# Designing a minibinder against an archease domain

The binder covers an exposed strand edge, the neighbouring strands and part of a helix on an archease domain-containing protein from Candidatus Altarchaeales. All structures and binding effects here are computed, and only experiments could confirm them.

Target sequence: MEKFKFIDHISDLQFVAYGKTLNELFENCACAMFEGMMSEINVEEKFECSGNLISENLTDLLHDFLNELLFIFETEHRVFKKFIVDIKKNGNYNLNFIAAGDKSENYIVDVGIKGITYHGLSVEKKEIRGENFWEANVLCDI

Starting binder sequence: QLQGFPRGEVELDPDGKRPSPRELFYESRDAFEAAGIDPEEAASRAFQIAVALMVQIAEERAQ

This is the structural model for those sequences.
Amino acid sequence: MEKFKFIDHISDLQFVAYGKTLNELFENCACAMFEGMMSEINVEEKFECSGNLISENLTDLLHDFLNELLFIFETEHRVFKKFIVDIKKNGNYNLNFIAAGDKSENYIVDVGIKGITYHGLSVEKKEIRGENFWEANVLCDI
Amino acid sequence: QLQGFPRGEVELDPDGKRPSPRELFYESRDAFEAAGIDPEEAASRAFQIAVALMVQIAEERAQ
Repeated sequence: MEKFKFIDHISDLQFVAYGKTLNELFENCACAMFEGMMSEINVEEKFECSGNLISENLTDLLHDFLNELLFIFETEHRVFKKFIVDIKKNGNYNLNFIAAGDKSENYIVDVGIKGITYHGLSVEKKEIRGENFWEANVLCDI
Repeated sequence: QLQGFPRGEVELDPDGKRPSPRELFYESRDAFEAAGIDPEEAASRAFQIAVALMVQIAEERAQ
């Protein structure tokens, strides 16, 4: 199963991502977002960043996670290649992450993402031929 | 607001002799699973270990 695919749109950056677990799904969404911003995908791993987020539902959690990574990109000047996500539910969803990457100044960022919109944003558990997986649809405002 | 692990960042060692926090996460998680720890608990423990390394590296660099 592919990790994600981009949807061809003239004025937006949209992708659909997949994962066998929620952790993998969120990791693949983060990969898709940064790969959508840059022509070069061979980002070195010189820095690692960590953080934590809490949300009441998966859609808000994904929205907030991707926007947190964009905030780090914008304020700390980091681009990321690899991600670890650990999601637990105990009432609310608690997401911990580690993201690995490099200084953004070393790379060309072709597409500026203003933020992740709620338009069409979805996180769904699906089944194909008895195999469960997670799917997310994400629209980035550019 | 953030809960659990604090927001952190570290520059990795250029010689690569010690594992990065991310590499340590995978090594620790795999070791816990091999020891029979439930996968969800293994990931949780491995994440704590990885963040502890991140804090250690940050403290070394603050000298």

Each trial changes the current lead, the best design so far. Residues belong to the binder unless marked as the target's.

## Trial 1

Q: True or false: Gly8 to Tyr, Ser20 to Glu and Ser44 to Asn together raise predicted affinity.

A: False; it falls. Strand residue 8 keeps its backbone bonds to target Ser50, and Asn44 rests against target Lys88. Loop residue 20, however, trades a hydrogen bond with target Glu48 for likely repulsion from target Glu45 and Glu48.

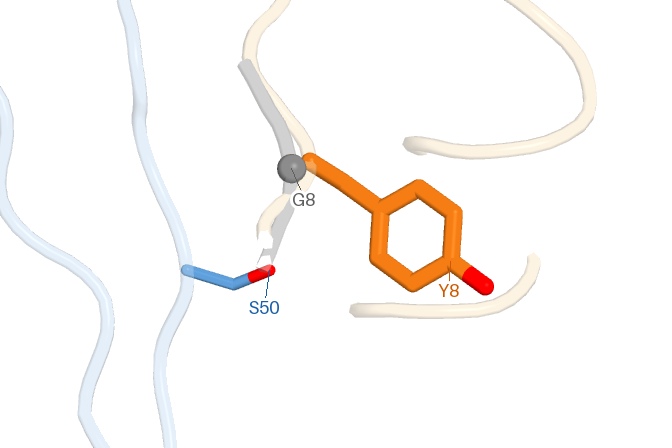
Gly8 to Tyr beside target Ser50, with the old side chain gray, the new one orange and the target blue. Here and below, any dashes link polar atoms that lie close in one sampled model; the text follows the consensus of the predictions, so the two can differ.

## Trial 2

Q: Do Arg7 to Glu, Pro21 to Lys and Phe47 to Trp tend to improve or spoil modelled binding?

A: They spoil it badly, and no reliable complex emerges. In the lead, Phe47 on the second helix lies against target Ile84, Asn96, Phe97 and Ile98. Tryptophan may be too bulky there, but any of these replacements could be responsible.

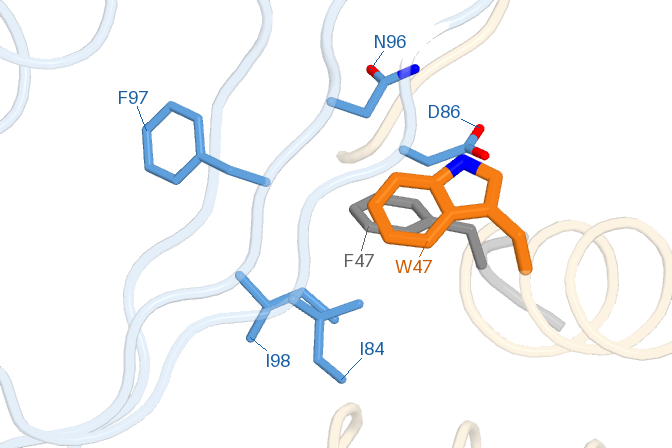
Phe47 to Trp with target Ile84, Asn96, Phe97 and Ile98.

## Trial 3

Q: Arg7 to Leu: good idea or bad idea for binding?

A: Neither; predicted binding holds steady. This strand residue leaves target Ile72 for target Ser50 and Gly51, bonding to the former's backbone. The exchange seems even, and the lead stays.

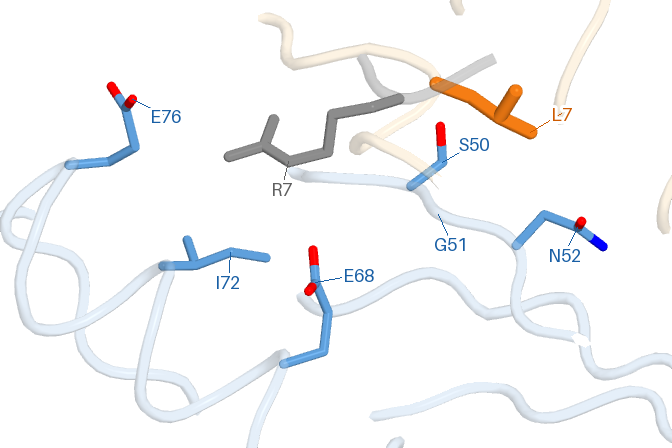
Arg7 to Leu near target Ser50, Gly51 and Ile72.

## Trial 4

Q: Is the Leu2 to Arg variant predicted to bind more strongly?

A: Yes, and it becomes the current lead. Near the chain's start, Leu2 sits against target Leu53, whereas arginine only grazes target Leu53 and Glu68. These contacts do not explain the gain.

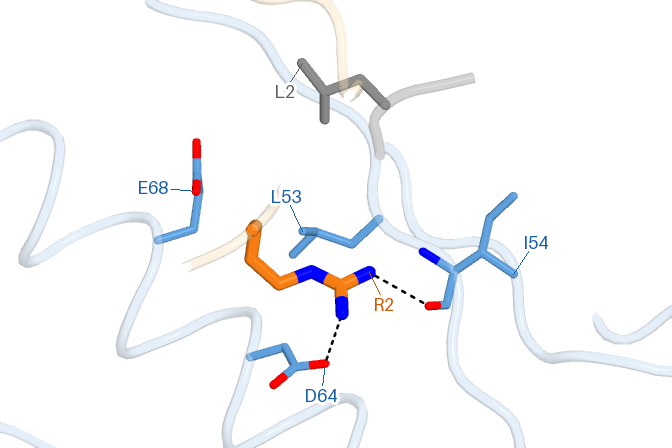
Leu2 to Arg near target Leu53 and Glu68, with the old binder overlaid on the new pose.

## Trial 5

Q: What is the binding outcome of Phe5 to Tyr, Glu9 to Asp and Ala43 to Lys?

A: A large predicted reduction. Loop residue 5 shifts from target Asn52 and Leu53 to Asn96. Asp9 keeps the salt bridge to target Arg78 but loses touch with target Phe47. Lys43 gains a salt bridge to target Asp86, while Arg7 loses one to target Glu76. No single cause stands out.

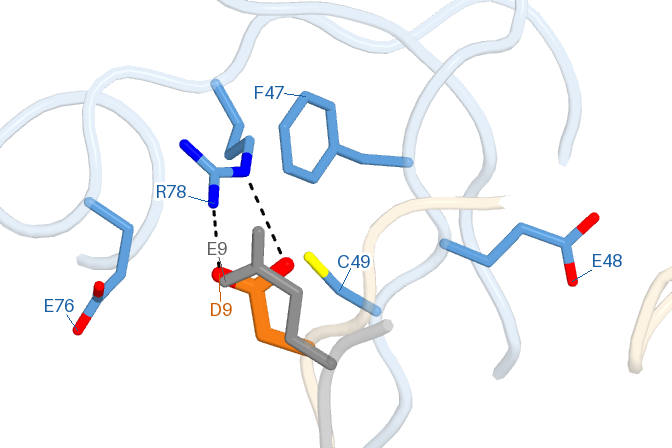
Glu9 to Asp with target Phe47, Cys49, Glu76 and Arg78.

## Trial 6

Q: True or false: Glu40 to Leu boosts predicted affinity.

A: False; it drops sharply. Glu40, on the second helix, meets target Lys88 through packing and a hydrogen bond involving backbone. Leucine hardly reaches that residue, and probably suits its charged surroundings less well.

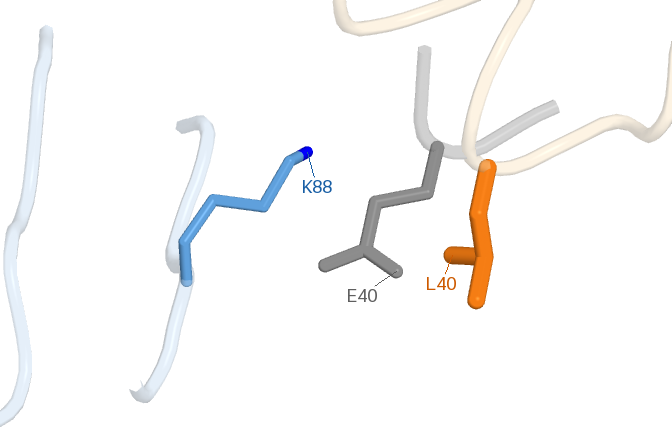
Glu40 to Leu beside target Lys88.

## Trial 7

Q: Does Glu11 to Met help or harm modelled binding?

A: It harms it. Both side chains lie against target Phe47 from the binder's strand, so the contacts leave the loss unexplained.

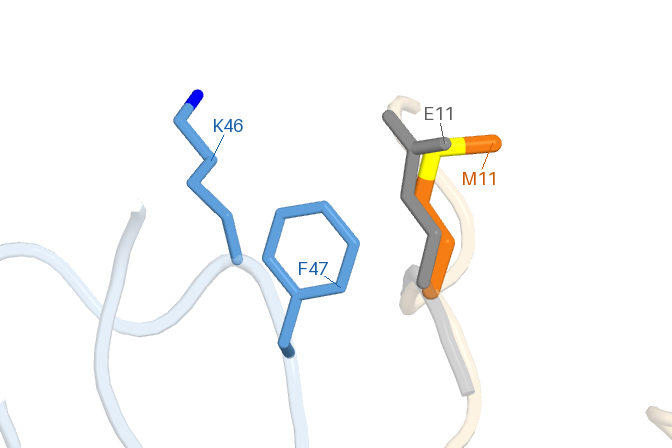
Glu11 to Met with target Lys46 and Phe47.

## Trial 8

Q: Are Leu12 to Tyr, Pro21 to Leu and Tyr26 to Leu a good idea for binding?

A: A very bad one by prediction, leaving no dependable pose. In the lead, loop residue Leu12 bonds to target Lys46's backbone, while first-helix residues Pro21 and Tyr26 touch target Glu48 and Ile84 respectively. Disturbing them together may remove too much support.

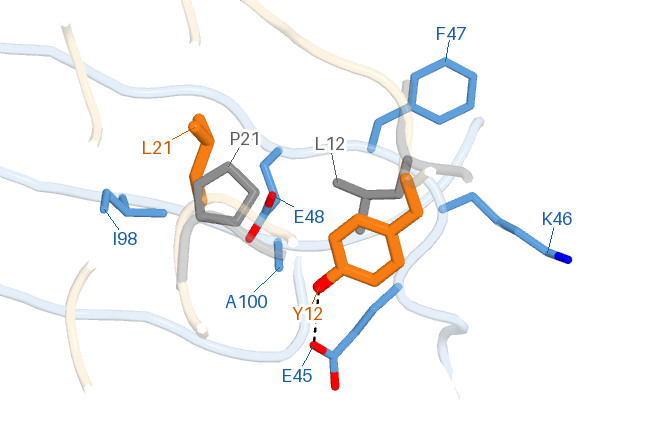
Leu12 to Tyr and Pro21 to Leu near target Lys46, Phe47 and Glu48.

## Trial 9

Q: Is the Phe25 to Met variant expected to bind more tightly?

A: No, more weakly. This first-helix position still touches target Ile84, but Pro21 loses contact with target Glu48. A rigid ring may brace this region better than flexible methionine.

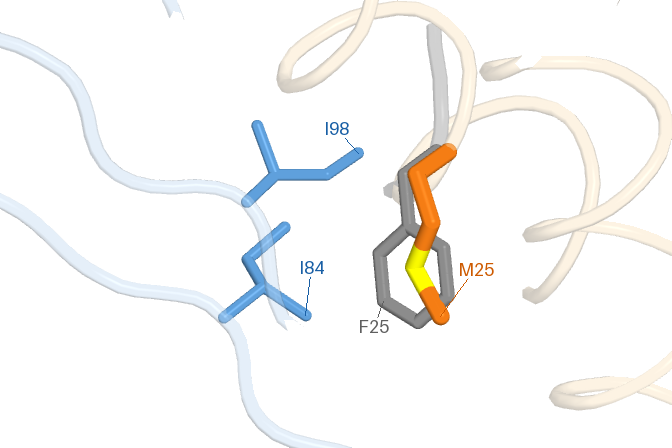
Phe25 to Met with target Ile84 and Ile98.

## Trial 10

Q: What does Glu9 to Leu do to binding?

A: It brings a predicted improvement and becomes the current lead. Glutamate on this strand pairs with target Arg78 but also sits near the like-charged target Glu76. Leucine packs against both and keeps contact with target Cys49. Shedding repulsion while gaining packing apparently outweighs the lost salt bridge.

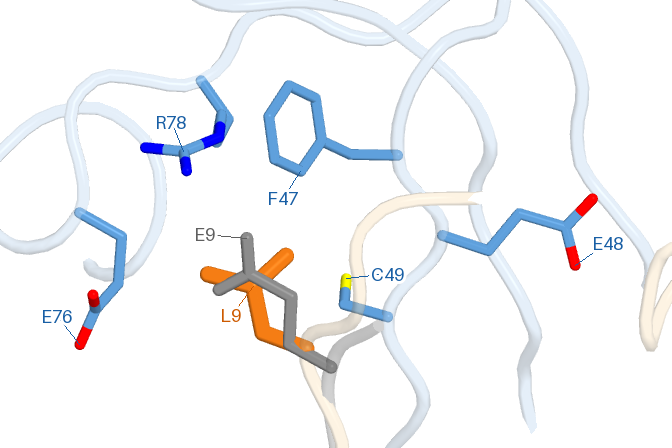
Glu9 to Leu with target Cys49, Glu76 and Arg78.

## Trial 11

Q: True or false: Phe5 to His increases computed affinity.

A: False; it stays about level, and the lead is unchanged. Phenylalanine lies against target Gly51, Asn52 and Asn96, while histidine only brushes target Asn52 and Glu68. That loop packing seems to contribute little.

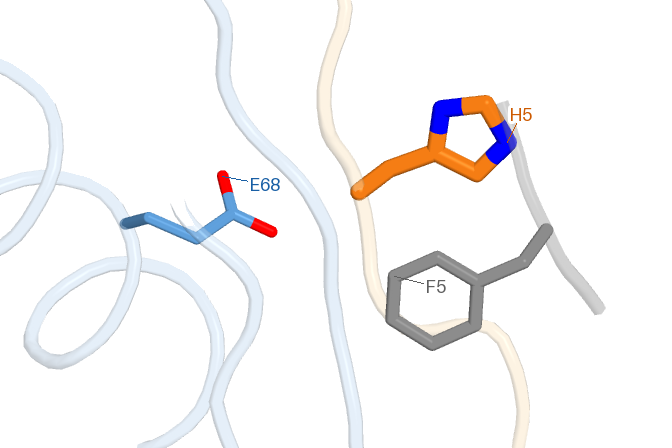
Phe5 to His near target Glu68, with the old binder overlaid on the new pose.

## Trial 12

Q: Would Ser20 to Phe improve or spoil modelled binding?

A: It spoils it severely. Serine's hydrogen bond to target Glu48 disappears, and the ring finds no lasting partner. Gly8 also loses a bond to target Ser50. As in trial 1, this acidic spot seems to prefer a small hydrogen-bond donor.

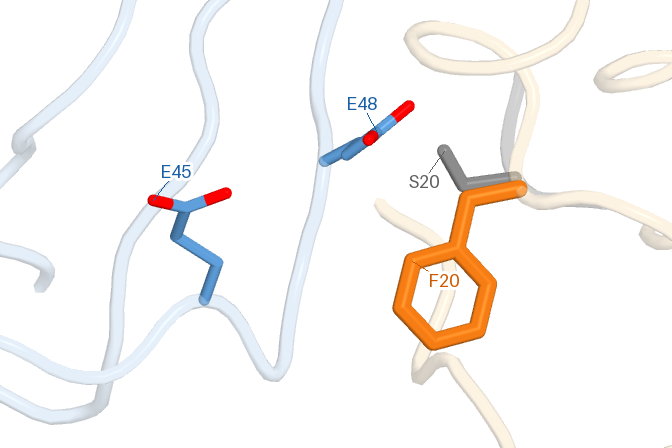
Ser20 to Phe near target Glu45 and Glu48.

## Trial 13

Q: Pro21 to Asn: good or bad for binding?

A: Bad; predicted binding falls steeply. Asparagine hydrogen-bonds to target Glu48, but Ser20 stops doing so, and Gly8 loses a bond to target Ser50. Proline may fix the start of the helix in a shape that positions Ser20.

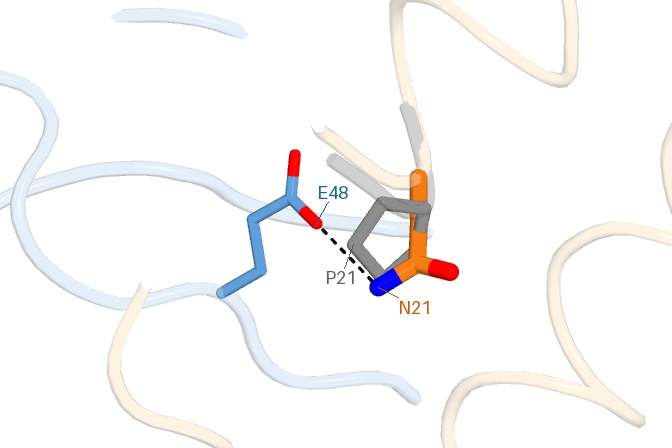
Pro21 to Asn beside target Glu48.

## Trial 14

Q: Is the variant with Leu12 to Met, Glu40 to Leu and Met54 to Asn predicted to bind more strongly?

A: No, far more weakly, with no trustworthy pose. Leu40 is already costly alone. Altering Leu12 and second-helix Met54, which both cover the target's edge strand, may add to the damage.

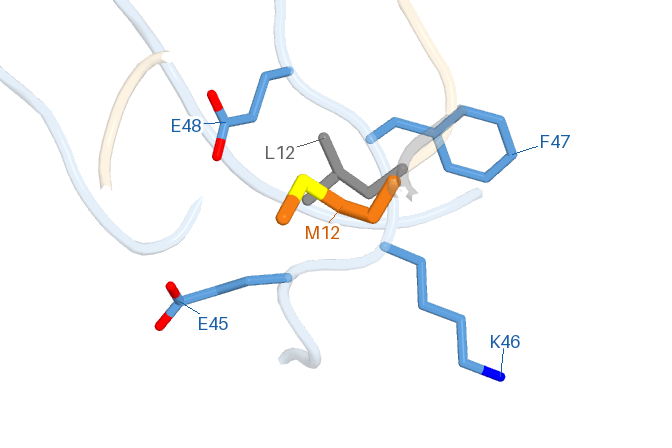
Leu12 to Met with target Lys46, Phe47 and Glu48.

## Trial 15

Q: What follows for binding from Gln1 to Trp, Leu12 to Ala and Ala43 to Val?

A: A large computed reduction. Trp1 finds no stable contact, and Val43 meets target Asp86. Ala12 keeps its backbone bond to target Lys46 but no longer packs against it, one plausible contributor.

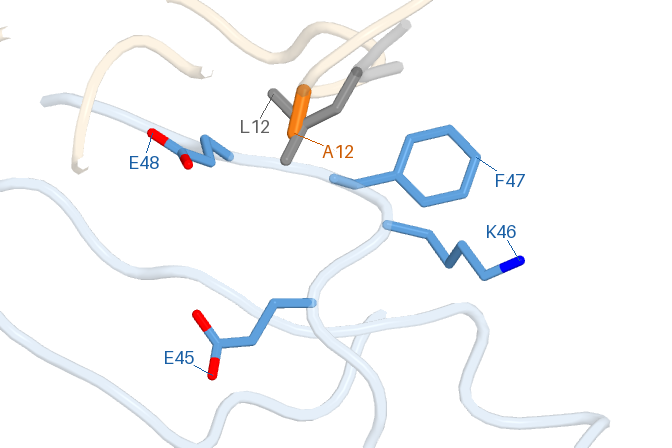
Leu12 to Ala with target Lys46, Phe47 and Glu48.

## Trial 16

Q: True or false: Phe5 to Val, Ala43 to Gly and Met54 to Glu strengthen predicted binding.

A: False; it weakens greatly. Val5 and Gly43 make little or no contact. Glu54 hydrogen-bonds to target Ser50 but gives up methionine's packing across target Glu48, Cys49 and Ser50. A charge near target Glu48 may hurt, as may glycine loosening the helix.

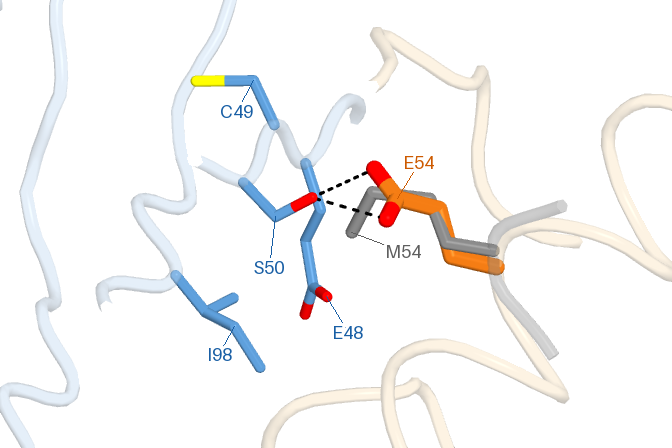
Met54 to Glu with target Glu48, Cys49 and Ser50.

## Trial 17

Q: Do Phe5 to Ile, Val10 to Ala and Leu12 to Glu help or harm modelled binding?

A: They harm it greatly, and no convincing complex forms. In the lead, Val10 and Leu12 bond to the backbones of target Glu48 and Lys46. Alanine favors strands less than valine, and Glu12 would approach acidic target residues, so both may unsettle this pairing.

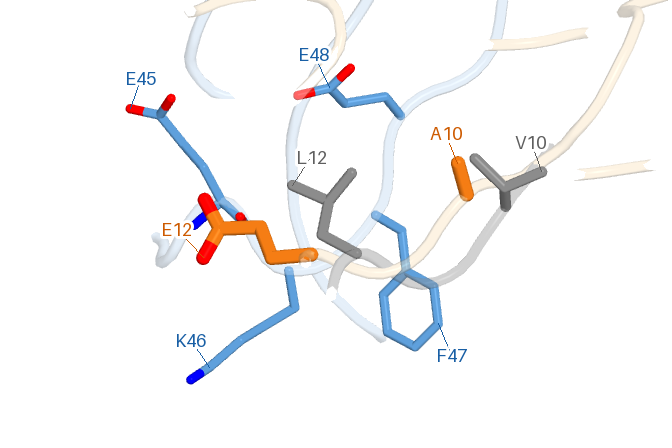
Leu12 to Glu and Val10 to Ala along target Glu45 to Glu48.

## Trial 18

Q: Pro6 to Gln, Arg7 to Phe and Met54 to Phe: a good idea or a bad one?

A: A good one; predicted affinity rises, and all three enter the current lead. Gln6 has the backbone NH that proline lacks, and it extends the strand pairing to target Asn52. Phe7 trades a salt bridge with target Glu76 for packing against target Cys49, Phe71, Ile72 and Glu76. Phe54 keeps methionine's partners. The credit cannot be divided among them.

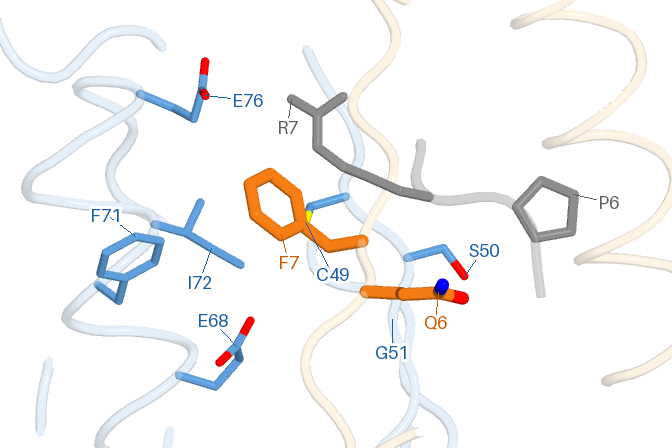
Arg7 to Phe and Pro6 to Gln near target Cys49, Ser50, Phe71 and Ile72.

## Trial 19

Q: Is the Arg22 to Ile variant predicted to bind more strongly?

A: Yes, and it is carried forward. This first-helix residue loses its salt bridge to target Glu45 but keeps its backbone bond to target Glu48 and its contacts with target Lys82 and Ile84. It adds packing against target Glu48, Ile98, Ala99 and Ala100. A compact hydrophobic side chain appears to suit this largely nonpolar patch.

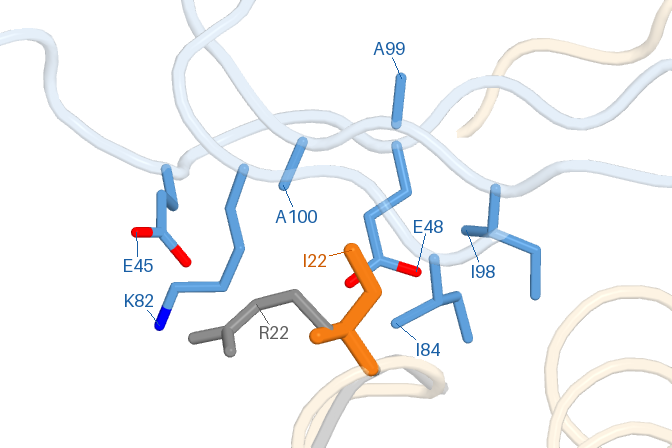
Arg22 to Ile with target Glu48, Lys82, Ile84, Ile98 and Ala100.

## What the target wants

The best design carries Arg2, Gln6, Phe7, Leu9, Ile22 and Phe54. It is predicted to bind far better than the start, with a confidently modelled interface.

Final binder sequence: QRQGFQFGLVELDPDGKRPSPIELFYESRDAFEAAGIDPEEAASRAFQIAVALFVQIAEERAQ

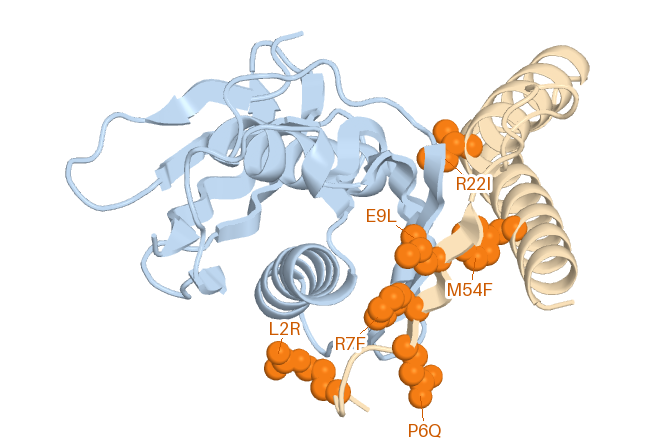
The final complex, with the target pale blue, the binder pale orange and the changed side chains as orange spheres.

The predictions favor backbone pairing of Gly8, Val10 and Leu12 with target Ser50, Glu48 and Lys46, surrounded by hydrophobic side chains. Leu9 and Ile22 each outperform a salt-bridging residue. Phe25, Tyr26 and Phe47 join Ile22 around target Ile84, while Phe7 reaches the target's helix and Phe54 covers its edge strand, though these last two are tested only in combination.

The predictions also favor keeping small, polar Ser20 and rigid Pro21 beside target Glu48, along with Glu11 and Glu40, and they prefer Arg2 for unclear reasons. They argue against bulk or negative charge at position 20, methionine at 11 or 25, and leucine at 40. Leu12 is best left alone, since every combination that replaces it fares far worse.